# Tuning a nanobody against a DRBM domain-containing protein

The target is a DRBM domain-containing protein from Omphalotaceae: MNPILPSPLISTISLSMDEFVHALNNLAQSRHLTVYYSDTHTGTQHAGVWLSIVYINGVEHGRGTGTSRKDAHAAAAKEALRVLELV

The starting nanobody, numbered sequentially along its chain: EVQLVESGGGLVQPGGSLRLSCTTSTSLFNLERIGWYRQAPGKQRELVASIIVESLILYADSMKGRFTISRDNARNTVFLEMNNLTTEDTAVYYCNAKSVSPSLLVYKYWGQGTQVTVSS

The predicted pose of the binder on its target:
Amino acid sequence: MNPILPSPLISTISLSMDEFVHALNNLAQSRHLTVYYSDTHTGTQHAGVWLSIVYINGVEHGRGTGTSRKDAHAAAAKEALRVLELV
Amino acid sequence: EVQLVESGGGLVQPGGSLRLSCTTSTSLFNLERIGWYRQAPGKQRELVASIIVESLILYADSMKGRFTISRDNARNTVFLEMNNLTTEDTAVYYCNAKSVSPSLLVYKYWGQGTQVTVSS
């Protein structure tokens, strides 16, 4: 008889993907930065992949992929925040 | 030149609580990331909690549910409320901040640290 106690299911810092886009927008507003996303879709309409590249003041700061434009935006925003050492 | 001043450390019994404060010499709105790190003897400095761009909150997994970070913008102060402390929480706690200039340069600031000792 060995009851296995549940390990603490400590997820890493858990953030919804929407929070990264919002955070980057907040930074851009507070510092008067220009943020622009370049979105590209490849594959069929029903089975393709979105690629998003985010530019801050014209300089690429991140890119991400996803099955939706929204998910690709969030991945790109997250990478931009990592490049700026905020995440 | 941003200065960060910690306070609120001290000796506490296991199961106890402490509230740390970090007062900044600039508006908190000028600090895109502000939060807390800690370093126990013989261990690497580790993240405890941070607030990013006023809203995004990160906690280290081991502090989740026990520690709460918050900020008082009017007083340029960030707090760390620590509950249900154990001896493993004994460390020097440092306030840390980062600012991002309009030219995208990142500046980093550290406080001097405040000692938290959890001992029965």

All structures and binding outcomes here are predictions from computed models, not measurements.

Candidate 1. What does L58Q do to complex formation? The binder's Leu58, in CDR2, rests against target Leu15. Result: little predicted difference, so the parent stays. Gln58 touches target Ile13 instead, suggesting that this position tolerates a polar side chain.

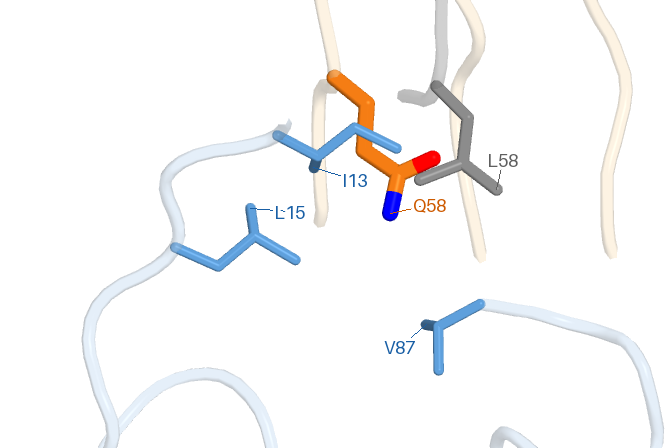
L58Q near target Ile13, Leu15 and Val87, with the old side chain gray, the new one orange and the target's residues blue. These views use one predicted model apiece and draw its polar contacts as dashes; the text follows the consensus of the predictions, so the two can differ.

Candidate 2. Do R33F and I52V together improve binding? In CDR1, Arg33 touches target Leu86 and hydrogen-bonds to its backbone, while CDR2's Ile52 meets target Leu86 and Val87. Result: yes, a predicted improvement, and both changes carry forward. Phe33 and Val52 each contact Leu86, and binder Asp61 reaches target Leu9. Nonpolar packing around Leu86 may outweigh the lost hydrogen bond, though neither change can be credited alone.

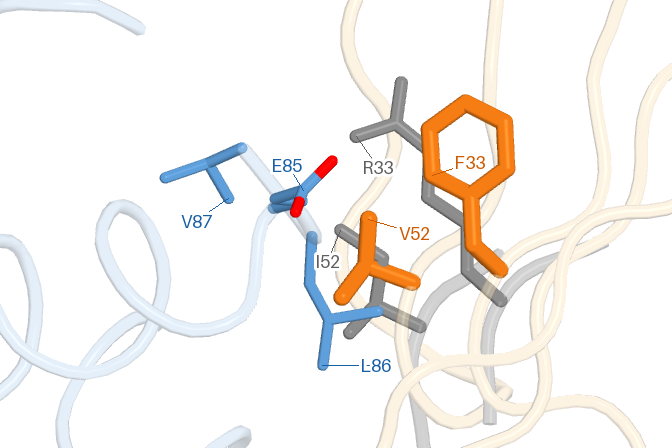
R33F and I52V beside target Glu85, Leu86 and Val87.

Candidate 3. Is a variant with V53I and L104W preferred over the parent? CDR2's Val53 sits against the target helix at Ala23, Asn26 and Leu27, and CDR3's Leu104 against target Leu33, Ile56 and Leu84. Result: no, the parent is predicted to bind far better. Trp104 adds target Leu27, but Ile53 loses Asn26, the binder moves, and its Asn30 no longer hydrogen-bonds to target Arg31. Either larger side chain could be crowding the interface.

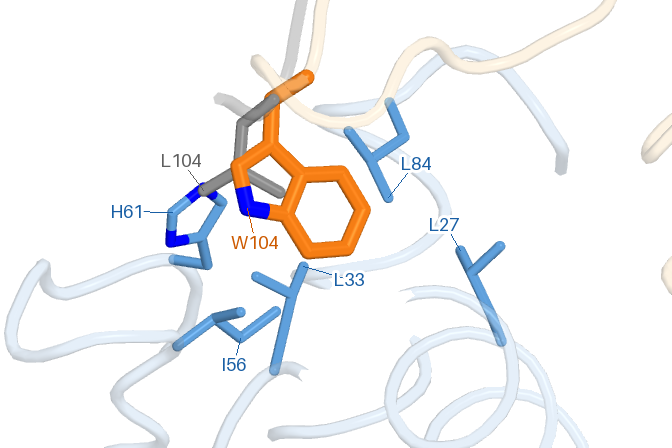
L104W among target Leu27, Leu33, Ile56 and Leu84.

Candidate 4. How does V100I change binding? CDR3's Val100 touches target Leu86 and makes a backbone hydrogen bond to target Arg31. Result: predicted binding stays about level, and the parent is kept. Ile100 holds both contacts and adds target Leu27, so the extra carbon seems to fit without helping.

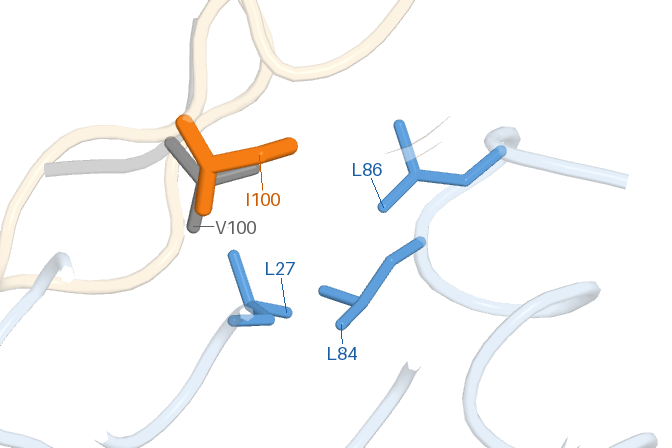
V100I near target Leu27, Leu84 and Leu86.

Candidate 5. Does V53N favour binding or disfavour it? The binder's Val53 lies on target Ala23, Asn26 and Leu27. Result: the model disfavours it. Asn53 keeps these neighbours and hydrogen-bonds to the Ala23 backbone, while binder Leu104 loses target Leu84. One hydrogen bond probably cannot repay the cost of taking an amide out of water onto this largely nonpolar patch.

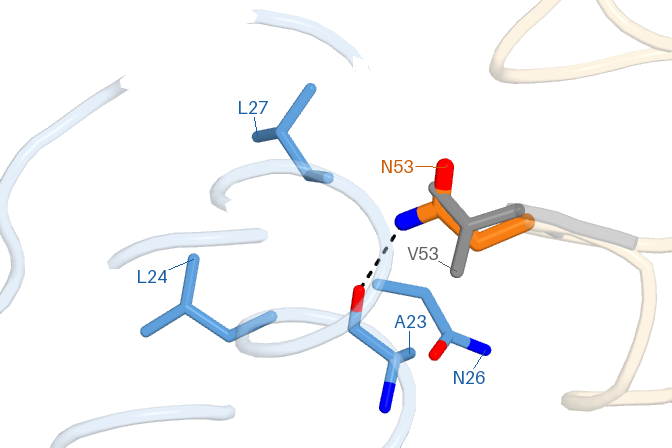
V53N against target Ala23, Asn26 and Leu27.

Candidate 6. How do Y59M and L104Q affect complex formation? CDR2's Tyr59 has no steady target contact, whereas Leu104 meets target Leu33, Ile56 and Leu84. Result: complex formation is predicted to be less favourable. Met59 also stays off the target, and Gln104 keeps the same three neighbours in a shifted pose. A polar group among them is the likelier cause, but Y59M cannot be ruled out.

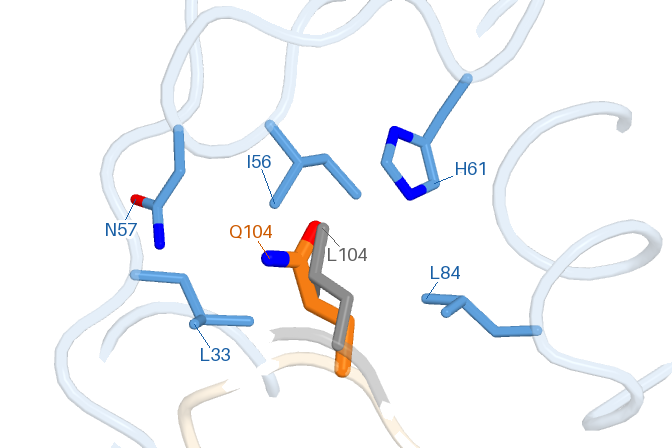
L104Q among target Leu33, Ile56 and Leu84.

Candidate 7. Is P102R an improvement? CDR3's Pro102 only grazes target Arg31, Leu33 and Asn57. Result: yes, predicted binding improves, and this becomes the parent. The binder settles differently, with Arg102 against target Arg31 and His32. The gain could come from these contacts or from freeing the loop of proline's rigid ring.

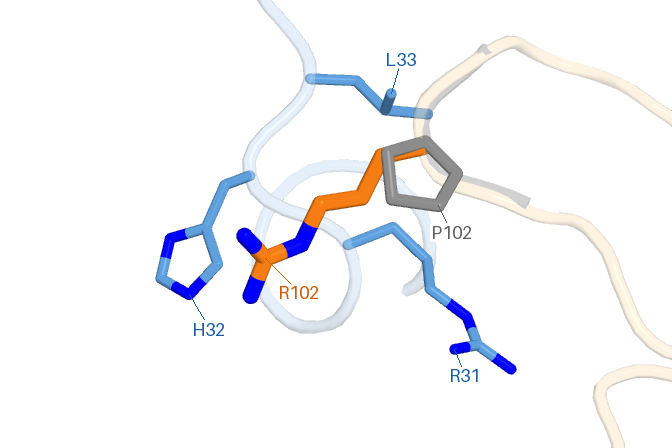
P102R beside target Arg31, His32 and Leu33.

Candidate 8. Would K98N be preferred over the parent? CDR3's Lys98 hydrogen-bonds to the backbone of target Glu85. Result: no, the parent is expected to bind better. Asn98 makes that bond too, but binder Leu104 slips off target Leu84. Lysine's reach, or its positive charge near the acidic Glu85, may be what matters.

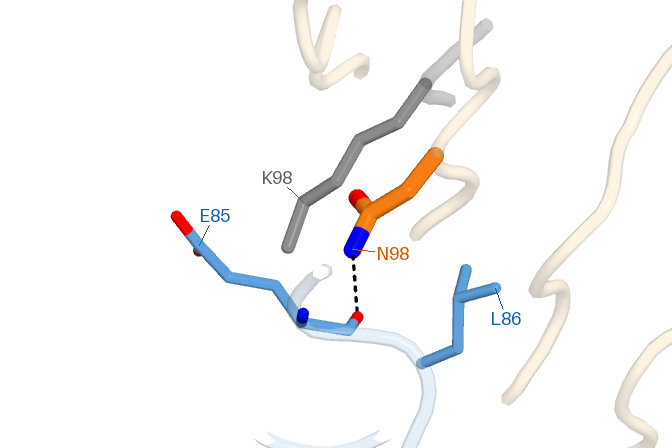
K98N near target Glu85 and Leu86.

Candidate 9. What does L56N do to binding? CDR2's Leu56 lies on the target helix at Glu19, Phe20 and Ala23. Result: it sharply erodes predicted binding. Asn56 merely brushes Glu19 and Ala23, and the pose moves. Asparagine is close to leucine in size, so the patch probably needs a hydrophobic partner.

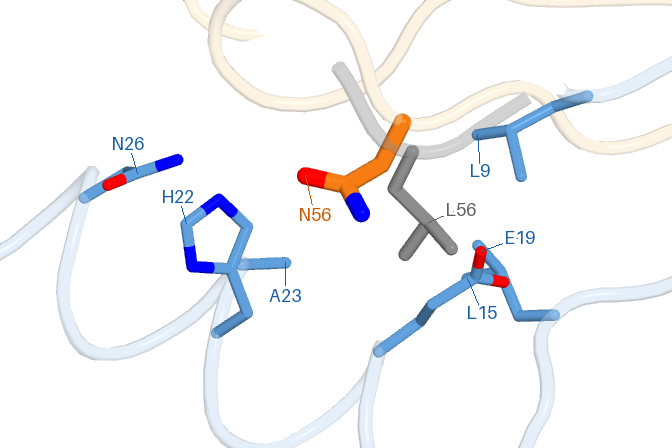
L56N near target Leu15, Glu19 and Ala23, with the old binder laid onto the new pose.

Candidate 10. Does E32G help or hinder binding? CDR1's Glu32 forms a salt bridge with target Arg31 and touches target Leu27 and Leu86. Result: it hinders predicted binding severely. Gly32 makes no lasting contact, the binder shifts, and its Asn30, Val52 and Val53 each lose a contact. The glutamate appears to anchor the surrounding interface.

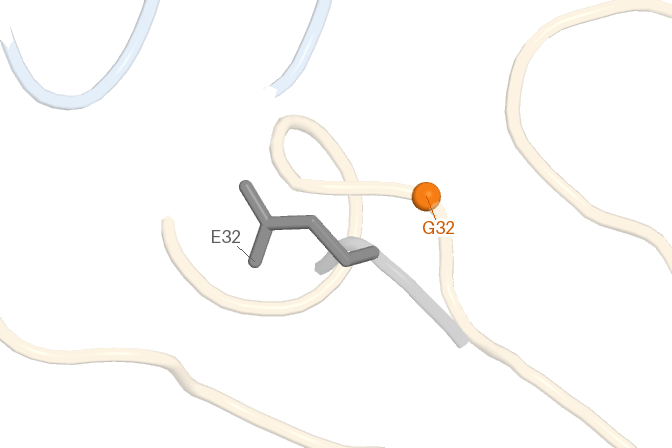
E32G with the old binder laid onto the new pose, where no target residue is close enough to be drawn.

Candidate 11. What happens to complex formation with N30Q? CDR1's Asn30 makes a backbone hydrogen bond to target Arg31. Result: it is predicted to be essentially unaffected, so the parent stays. Gln30 makes the same bond, as one might expect when the main chain does the work.

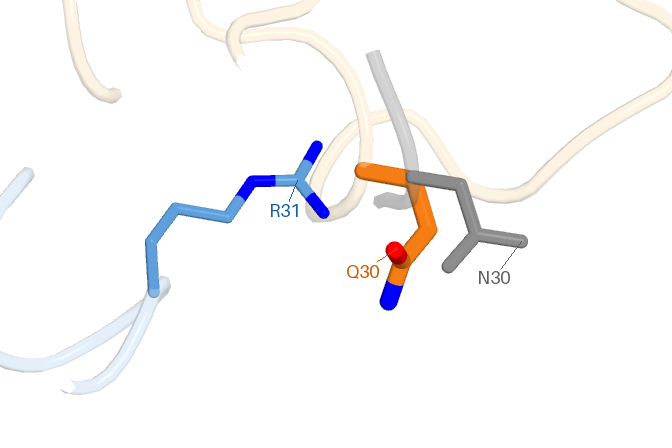
N30Q beside target Arg31.

Candidate 12. Does E32D improve binding? The binder's Glu32 pairs with target Arg31 and contacts Leu27 and Leu86. Result: yes, a predicted improvement, giving a new parent. Asp32 keeps all three contacts. Binder Phe29 and Arg102 gain backbone hydrogen bonds to target Arg31 and Asn57 respectively, while binder Val100 loses its bond to Arg31 and Leu104 leaves target Leu84. The shorter acid may seat CDR1 more snugly.

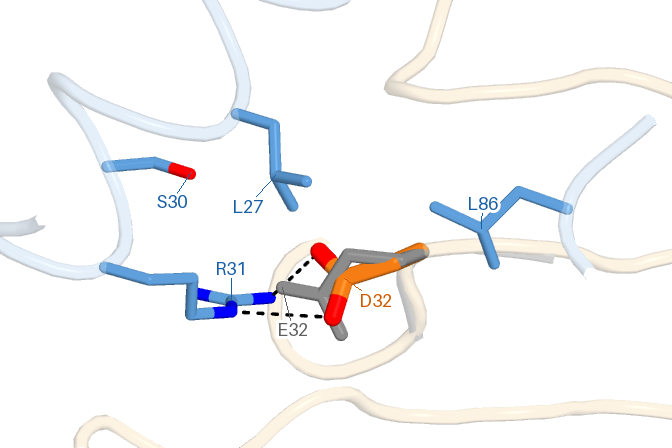
E32D with target Leu27, Arg31 and Leu86.

Candidate 13. Is R102A preferred over the parent? The binder's Arg102 touches target His32 and makes a backbone hydrogen bond to target Asn57. Result: no, neither is predicted to bind better, and arginine stays. Ala102 loses His32 but keeps the bond. The earlier gain may therefore owe more to removing proline than to adding arginine.

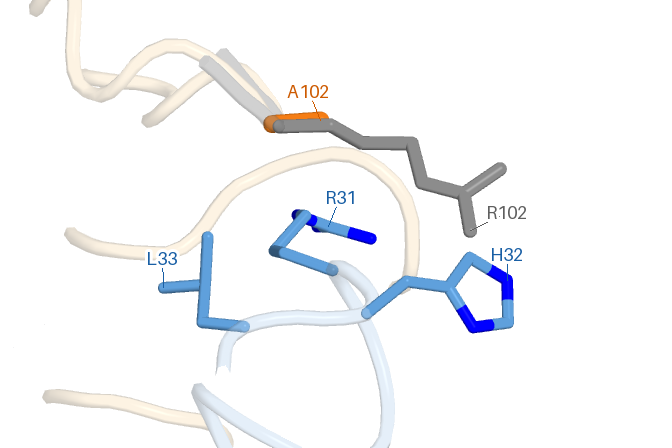
R102A near target Arg31, His32 and Leu33.

Candidate 14. How does D32M alter binding? The binder's Asp32 holds the salt bridge to target Arg31 and touches Leu27 and Leu86. Result: predicted binding falls steeply. The model cannot place this variant reliably, so its contacts are unknown. Methionine could suit the leucines in principle, but it has no charge to pair with Arg31.

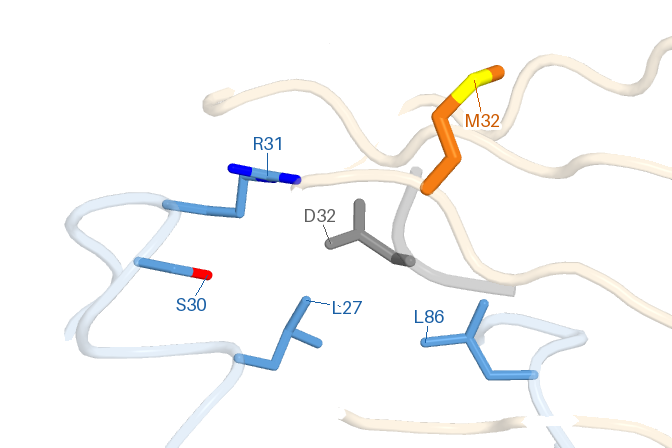
D32M laid onto the parent's pose, near target Leu27, Arg31 and Leu86.

Candidate 15. Does D32P favour binding or disfavour it? Again the change replaces Asp32, the partner of target Arg31, Leu27 and Leu86. Result: it is predicted to disfavour binding. Pro32 still touches both leucines, but the salt bridge and binder Phe29's bond to Arg31 disappear. The retained packing may explain why the loss is milder than with glycine or methionine.

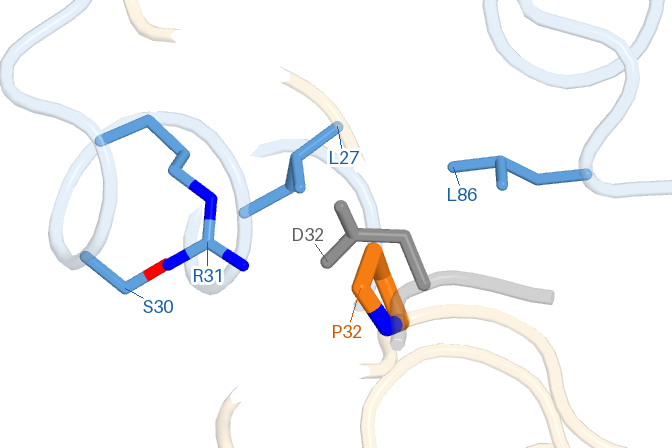
D32P with target Leu27, Arg31 and Leu86.

Candidate 16. What does L56G mean for complex formation? The binder's Leu56 covers target Glu19, Phe20 and Ala23. Result: complex formation is predicted to be strongly disfavoured. Gly56 only skims target Leu15, and the binder changes position. As with asparagine, the likely cause is lost hydrophobic contact with the helix.

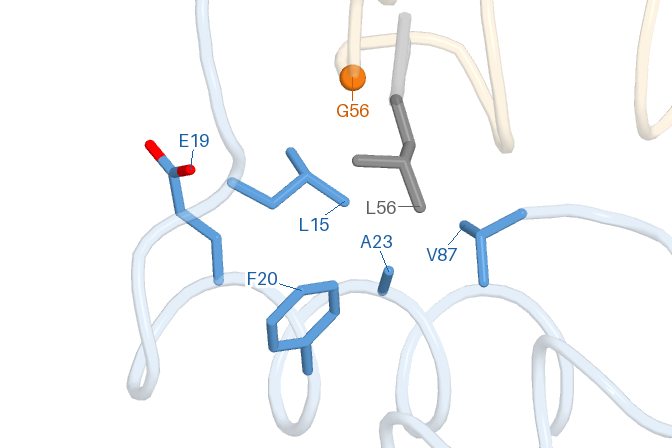
L56G near target Leu15, Glu19, Phe20 and Ala23.

Candidate 17. Is L104H an improvement? In the current parent, Leu104 rests on target Leu33 and Ile56. Result: no, a large predicted regression. His104 keeps Ile56 but trades Leu33 for target Asn57, Val59 and His61. Its polar ring seems a poor match for the hydrophobic spot that leucine fills.

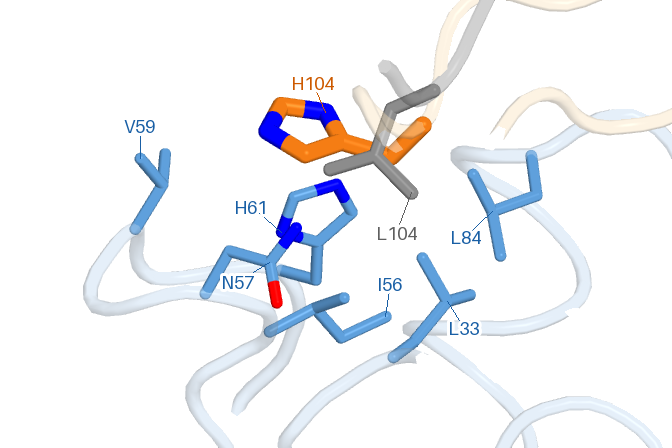
L104H among target Leu33, Ile56, Asn57, Val59 and His61.

Candidate 18. Would I57F with L104H be preferred over the parent? CDR2's Ile57 scarcely reaches target Ile13, and Leu104 sits on target Leu33 and Ile56. Result: no, the parent is predicted to bind far better. Phe57 finds no steady contact, and His104 touches only target Asn57, Val59 and His61. L104H alone gave a large loss, so it probably accounts for this one.

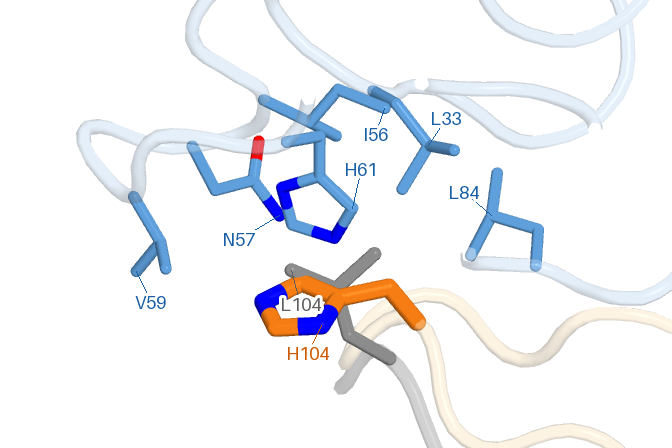
L104H near target Leu33, Ile56, Asn57, Val59 and His61.

The best design overall is candidate 12, which carries E32D, R33F, I52V and P102R. It is predicted to bind far better than the starting nanobody, with a confidently modelled interface.

Its sequence: EVQLVESGGGLVQPGGSLRLSCTTSTSLFNLDFIGWYRQAPGKQRELVASIVVESLILYADSMKGRFTISRDNARNTVFLEMNNLTTEDTAVYYCNAKSVSRSLLVYKYWGQGTQVTVSS

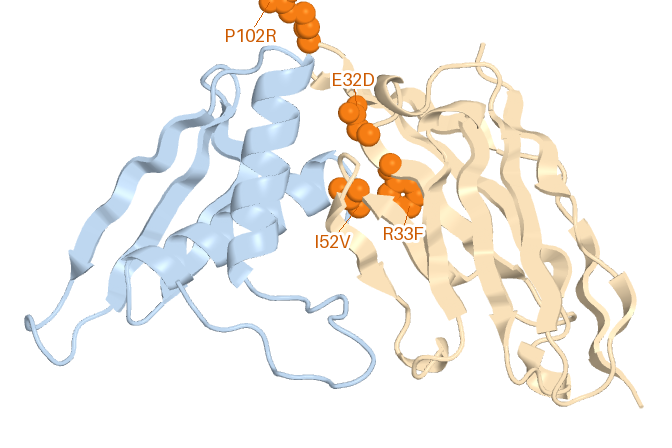
The final complex, with the target pale blue, the binder pale orange and the side chains that differ from the start as orange spheres.

What does this target want from a binder? The predictions favour an acid at binder position 32, preferably aspartate, paired with target Arg31 and backed by main-chain hydrogen bonds from binder Phe29 and Asn30. Around it they favour nonpolar side chains: Phe33 and Val52, tested as a pair, on target Leu86; Val53 on target Ala23 and Leu27; Leu56 on target Phe20 and its neighbours; and Leu104 on target Leu33 and Ile56. Lysine is favoured over asparagine at binder position 98, beside target Glu85, which also forms a salt bridge with the untested binder Lys108.

Binder positions 30, 58 and 100 each tolerate the one alternative tried, and at 102 arginine outdoes proline while alanine serves about as well. The predictions argue against removing the charge at 32, putting polar side chains at 53, 56 or 104, stripping 56 down to glycine, or enlarging 53 and 104 together.